# Mutating an antibody Fv against a bacterial peptidyl-prolyl isomerase

The starting design is an antibody Fv that rests both variable domains on a bacterial peptidyl-prolyl cis-trans isomerase. Every structure and outcome here comes from computation, not experiment.

Target: MSTDNVDELQVIDHTQGEGDEAVSGKSIVVHYSGWLYDEVGTDNKGSKFDSSLDRNDPFSFVLGAGMVIKGWDQGFAGMKVGGKRTLIIPADMGYGAAGAGGVIPPNATLVFEVELLEVRG

Starting design: VH: QVQLKQSGPGLVQPGGSLSITCTVSGFSLDYGSVHWVRQSPGKGLEWLGVIFASDLKFYNTPFTSRLSINKDNSKSQVFFKMNSLQSNDTAIYYCARIEYFFGRATFYWGQGTLVTVSA VL: DIQMTQSPVILSVSPGERVSFSCRASQSIYNNLHWYQQRTNGSPRLLIKYTSQSVSGIPSRFSGSGSGTDFTLSINSVESEDIADYYCQQTIDFPYTFGAGTKLELK

Structure prediction before any mutation:
């Protein structure tokens, strides 16, 4: 069970984009970096577990479709191309009690820094 | 262990309908997506459509009037139905599962279902 | 729709040779390019995902490279079991599309 105080999705805008808007049903292309949440860590960041920036490998998905965790489907909505956000995602909007592949422990709260690169289709 | 098992081969008369059931195991249809692809002598590999966990669907444009993809999460089944088949619809039809872990995907394919449309 | 163009149509090589397969997209697909192998009477088998990412159970002699619109699958030392058709697929936009394939055969 999670022991932190994060119980709902937190969306923190750093840069407002001026391009196309990410709406449900559209394919979007993003960059992201992800950390385990750490209440006392700098910017609440614990261990980094993934980054599309480190691979120079943008990720695409259909927003609102359930392709990705709930925190992403909700957290990217309304972003405009060129926008940057931090998403703090409670476990029940992430990978829950099961975690993921030995990388995400059970009941983990997640921190993502995300950027919207393109809205397609 | 993720597996997709498709219902057996089909013989369809011109103008007839095709139904294929893709039964999945080792994962929940509450997450991810299931895609349908066919392979025919005339057009090779063709993506037909997708159903997402949210029940959102996309169909390849030539098939929108005659293709229906549905699912029953409690039975772990995805249903493919196509109407008005013609001889050029003869193909092997595949269901495929894509699971995502953020920027990485894992692909799983069914065994394929041979469908023959004979005049 | 994004067109995927594979070349050549046929590659003929001797065992042990290095071979490369070309795939070109009609517009940028970033790294959303996947390679499949299909042996006679077999189903498509994923070899490389996202341009260059390895797939569990695939021999290390297979590698992928490229970005944007130009992509390459390479086999650094061809073996007899590599005789197959090879396809590329983009997954950035619906409809997802495949190339027409390249046939690999032994001399």

Numbering is sequential along each chain. Heavy CDR-H2 covers target Val62, Ala65 and Met67, while heavy Phe101 and Phe102 in CDR-H3 meet target Tyr95. The light chain faces a more polar stretch, including target Asp57, Glu118 and Arg120.

## 1. Heavy Val34Asp + Leu56Met

The predicted effect of this pair on binding is favorable. Met56 in CDR-H2 keeps leucine's contact with target Ala65 and reaches target Gly25, as heavy Phe58 now does. Heavy Gly32 loses a backbone hydrogen bond, and position 34 has no stable contact either way. Methionine's reach may help, but neither mutation is isolated. This becomes the working design.

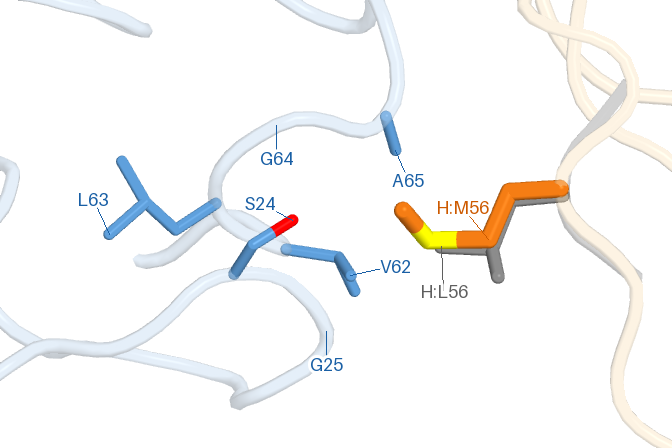
Heavy Leu56Met near target Gly25 and Ala65, with the old side chain gray, the new one orange and target residues blue. In every panel, a dashed line is a polar contact in that particular model; a bond that most other predictions lack is treated as absent in the text.

## 2. Heavy Phe52Tyr + Phe102Pro + light Asn31Lys

This variant is predicted to bind less strongly than the working design. Heavy Phe102 sits among target Tyr32, Ile69, Trp72, Tyr95 and Phe112, whereas proline reaches only Tyr95. Heavy Tyr52 preserves its packing, and light Lys31 loses a hydrogen bond to target Asp57. Vacating the aromatic pocket is the likeliest cost.

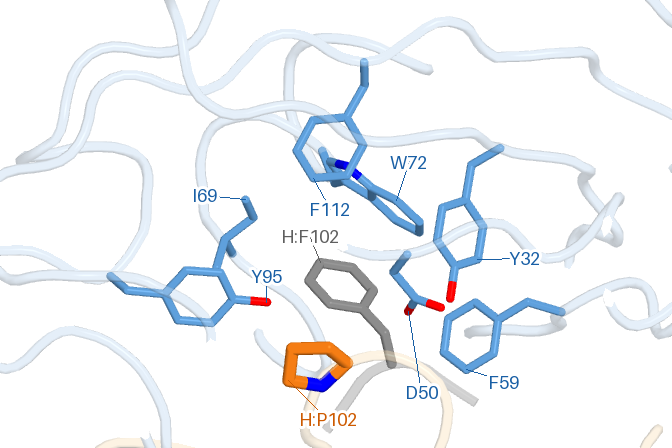
Heavy Phe102Pro with target Tyr32, Trp72, Tyr95 and Phe112.

## 3. Heavy Met56Leu + Phe101Gly + Phe102Pro

These mutations appear to impair modelled binding. Gly101 has no side chain to lay against target Tyr95 and Ala100, and Pro102 trades most of the pocket for target Phe49, Ala100, Val103 and Ile104. Leu56 gives up target Gly25. Proline's new contacts apparently cannot cover the combined losses.

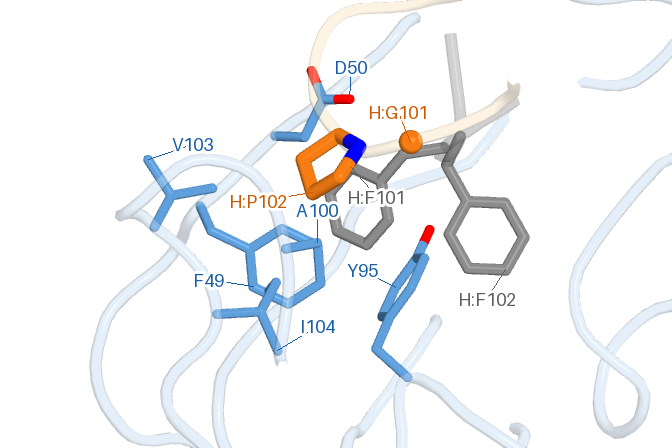
Heavy Phe101Gly + Phe102Pro near target Phe49, Tyr95 and Val103, with the old binder overlaid on the new pose.

## 4. Heavy Ser28Thr + Phe52Tyr

The computed call on this pair is neutral, so neither is kept. Position 28 in CDR-H1 makes no lasting contact with either side chain. Tyr52 covers target Val62, Ala65 and Met67 just as phenylalanine does, suggesting that the hydroxyl adds little.

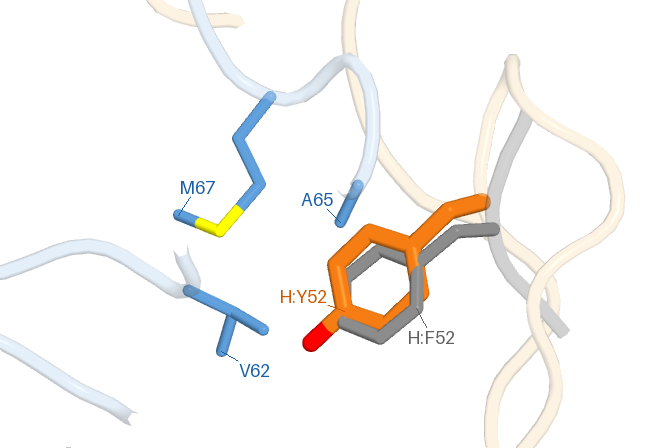
Heavy Phe52Tyr with target Val62, Ala65 and Met67.

## 5. Light Tyr30Lys + Asp93Gln

Predicted binding is far weaker than the working design's. Tyr30 in CDR-L1 lies on target Val29 and Pro58 and hydrogen-bonds to Glu118. Lysine forms a salt bridge with that glutamate, but loses the packing and brings positive charge near target Arg120. Gln93 in CDR-L3 also drops the salt bridge to that arginine, so the penalties may compound.

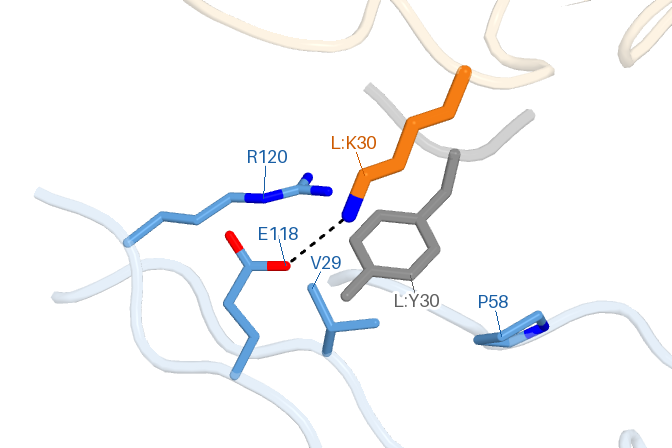
Light Tyr30Lys with target Val29, Pro58, Glu118 and Arg120.

## 6. Light Asp93Tyr

On its own, Asp93Tyr appears to weaken predicted binding. Tyrosine lies against target Glu118 and Arg120 and hydrogen-bonds to the former. However, the Arg120 salt bridge disappears, along with hydrogen bonds from light Ser28 and Asn32. Charge seems more useful here than added bulk.

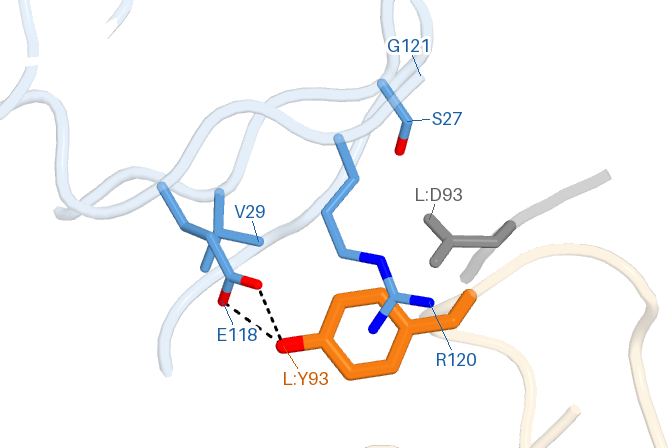
Light Asp93Tyr beside target Glu118 and Arg120.

## 7. Light Gln27Arg

The prediction for Gln27Arg is neutral, and glutamine stays. This CDR-L1 residue only grazes target Arg120. Arginine places a like charge nearby, perhaps tolerated because a flexible side chain at the rim can turn toward solvent.

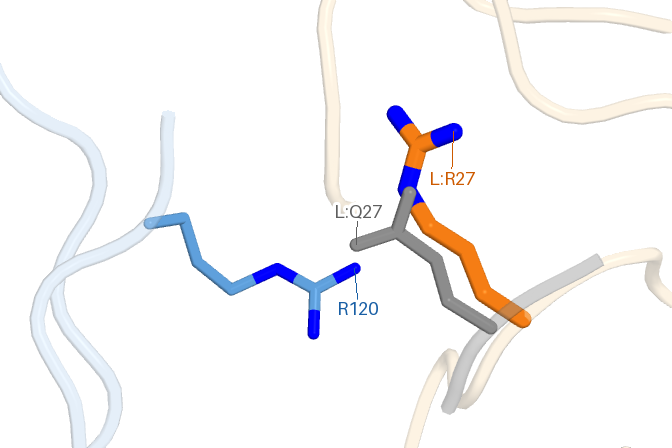
Light Gln27Arg beside target Arg120.

## 8. Light Tyr30Ile + Asn31Arg + Asp93Thr

This variant is expected to bind less tightly than the working design. Ile30 keeps the packing on target Val29 and Pro58 but cannot hydrogen-bond to Glu118. Arg31 gains a salt bridge to target Asp57, while Thr93 loses the one to target Arg120. That fits a need for light Asp93, though the effects are not separated.

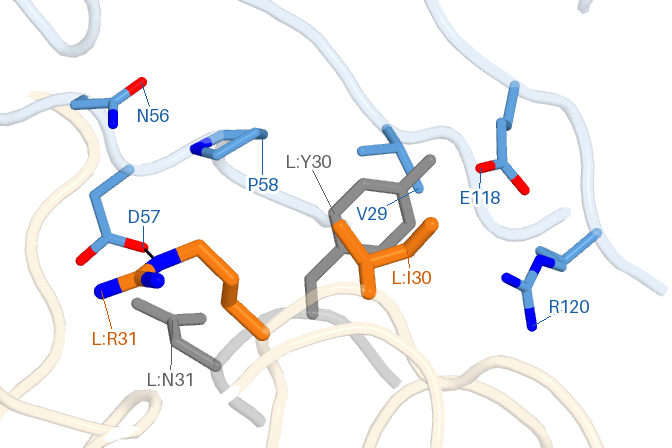
Light Tyr30Ile + Asn31Arg with target Val29, Asp57, Pro58 and Glu118.

## 9. Heavy Phe101Glu + light Asn31Lys + Ser52Thr

These mutations appear to leave computed binding about the same, and none is carried forward. Heavy Glu101 gives up target Tyr95 and Ala100, light Lys31 only brushes target Asp57, and light position 52 remains without stable contact. The lost interactions seem dispensable.

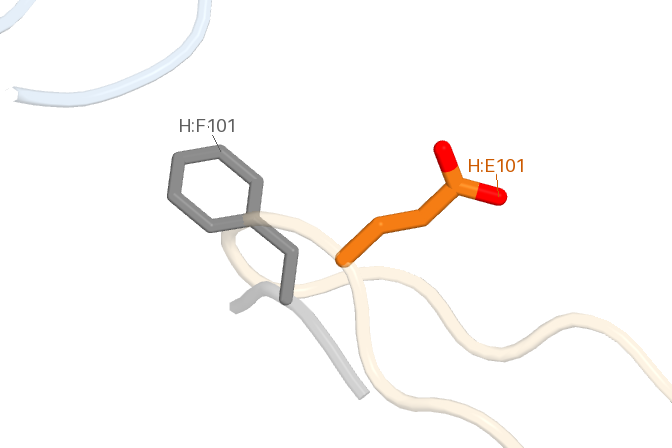
Heavy Phe101Glu, with the old binder overlaid on the new pose and no target residue close enough to draw.

## 10. Heavy Gly32Tyr

The predicted call on Gly32Tyr is favorable, and it joins the working design. Glycine has no stable contact at this stage, and the new ring only skims target Gly66 and Met67. Its neighbor, heavy Tyr31, now packs against target Val68 and Ile69 and hydrogen-bonds to the target Gly94 backbone. The benefit may therefore be indirect, through a repositioned or stiffer CDR-H1.

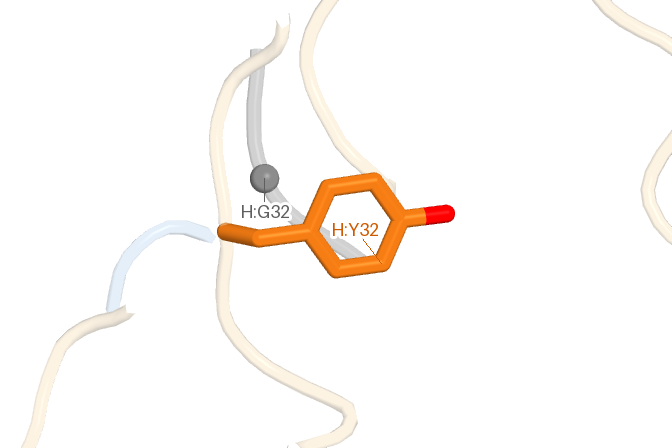
Heavy Gly32Tyr, with no target residue close enough to draw.

## 11. Light Asn31Lys

This variant is modelled to bind about as strongly as the working design and is not kept. Asparagine rests on target Asp57, while lysine hardly reaches it. Opposite charges near each other do not guarantee a salt bridge.

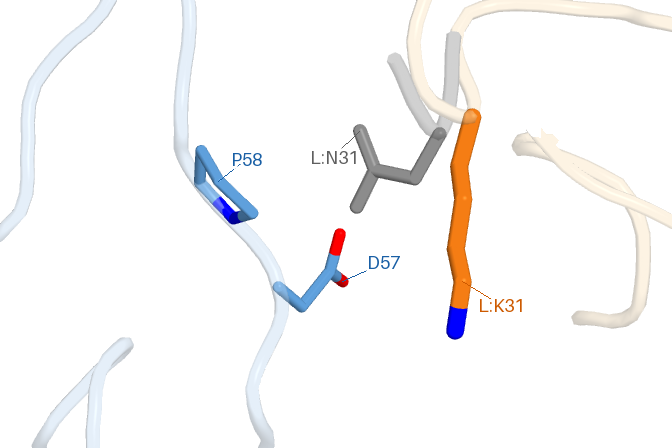
Light Asn31Lys with target Asp57 and Pro58.

## 12. Heavy Phe52Tyr

Alone, Phe52Tyr appears to have no real effect on predicted binding, so the working design stands. Either ring covers target Val62, Ala65 and Met67. With light Asn31Lys also neutral, heavy Phe102Pro becomes the probable cause of variant 2's decline, although the background differs.

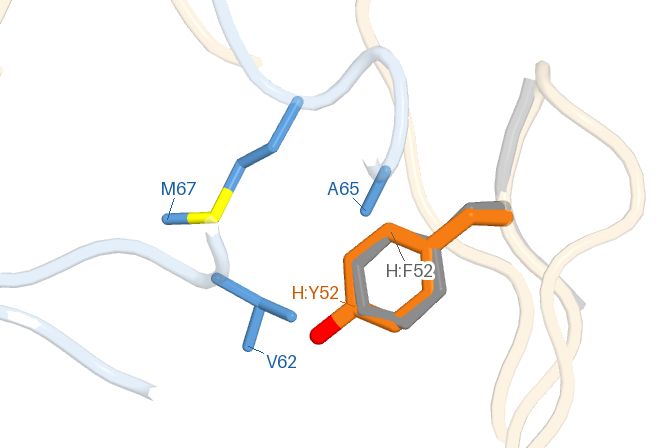
Heavy Phe52Tyr against target Val62, Ala65 and Met67.

## 13. Heavy Phe101Gln

The computed verdict on Phe101Gln is neutral, and phenylalanine stays. The ring contacts target Tyr95, Ala100, Val103 and Ile104, whereas glutamine merely grazes target Gly101. The contacts do not explain this tolerance, but it agrees with variant 9.

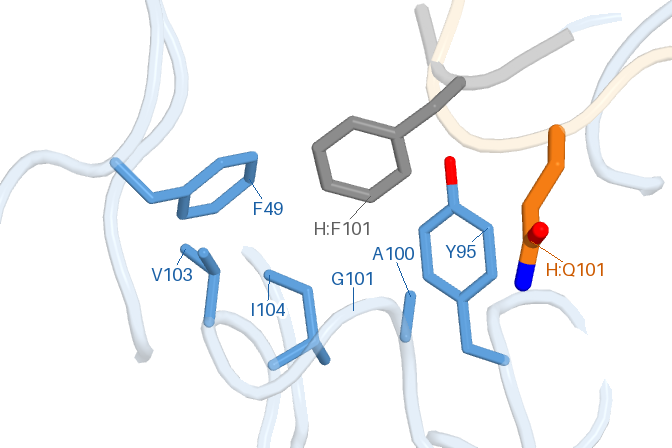
Heavy Phe101Gln with target Tyr95, Ala100, Gly101, Val103 and Ile104.

## 14. Heavy Phe101Asp + Phe102Leu

This variant is predicted to bind far less strongly than the working design. Asp101 holds no stable contact, and Leu102 exchanges target Phe49, Tyr95 and Phe112 for Val103. Heavy Tyr31 also loses the contacts gained in variant 10. Since position 101 tolerates glutamate and glutamine, losing the ring at 102 is the likelier cause, though aspartate may contribute.

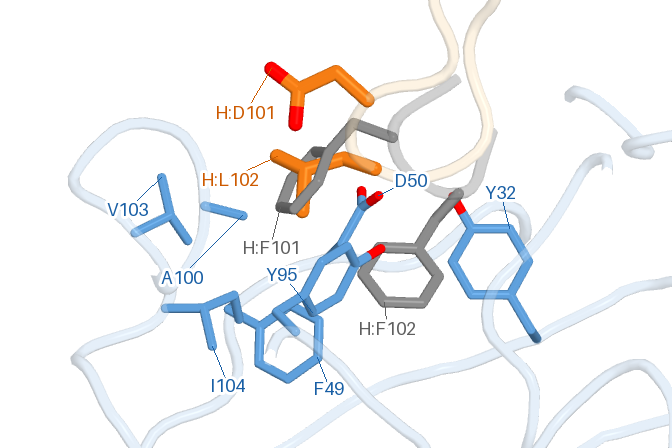
Heavy Phe101Asp + Phe102Leu with target Phe49, Tyr95 and Val103.

## 15. Heavy Tyr31Gln + Phe52Tyr + light Tyr96Glu

Together these appear to improve predicted binding, and all are kept. Heavy Gln31 retains target Val68 and Ile69 and adds Met67, while giving up Tyr95 and the Gly94 hydrogen bond. Heavy Tyr52 packs as before, and light position 96 has no stable contact either way. The slimmer glutamine may fit better, but the contacts do not clearly explain the gain.

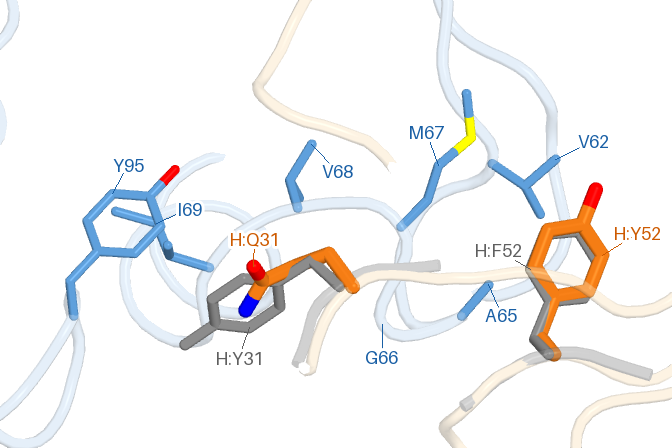
Heavy Tyr31Gln + Phe52Tyr with target Val62, Met67, Val68 and Ile69.

## The final design and what the target wants

Variant 15 is the best overall, with far better predicted binding than the start and a confidently modelled interface. It carries heavy Tyr31Gln + Gly32Tyr + Val34Asp + Phe52Tyr + Leu56Met + light Tyr96Glu.

Final design: VH: QVQLKQSGPGLVQPGGSLSITCTVSGFSLDQYSDHWVRQSPGKGLEWLGVIYASDMKFYNTPFTSRLSINKDNSKSQVFFKMNSLQSNDTAIYYCARIEYFFGRATFYWGQGTLVTVSA VL: DIQMTQSPVILSVSPGERVSFSCRASQSIYNNLHWYQQRTNGSPRLLIKYTSQSVSGIPSRFSGSGSGTDFTLSINSVESEDIADYYCQQTIDFPETFGAGTKLELK

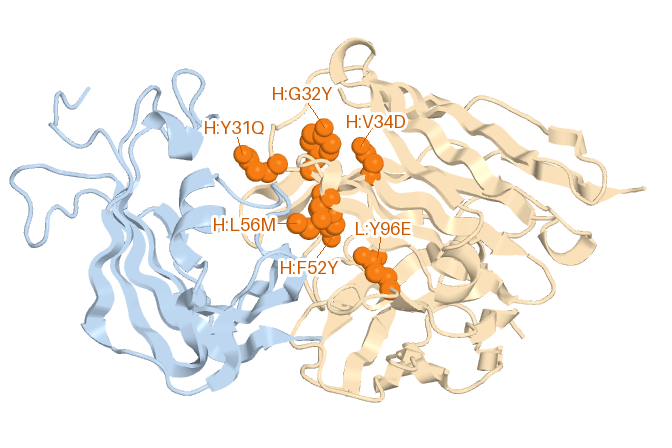
The final complex, with the target pale blue, the binder pale orange and side chains that differ from the start as orange spheres.

The predictions favor phenylalanine at heavy 102 in the target's aromatic pocket and aspartate at light 93 opposite target Arg120. Tyrosine at light 30 probably helps by combining packing with a hydrogen bond. Heavy Ser54 bonds to the backbone of target Ala65 and heavy Arg104 pairs with target Asp50, though neither is tested by mutation.

Along target Val62 to Ile69, the models favor tyrosine over glycine at heavy 32, the only isolated gain, and accept phenylalanine or tyrosine at heavy 52. Heavy Gln31 and Met56 are supported only in combinations. Heavy 101 tolerates polar replacements, and positive charge at light 27 or 31 brings no predicted benefit. The changes to avoid are proline or leucine at heavy 102 and losing the acid at light 93, especially alongside lysine at light 30.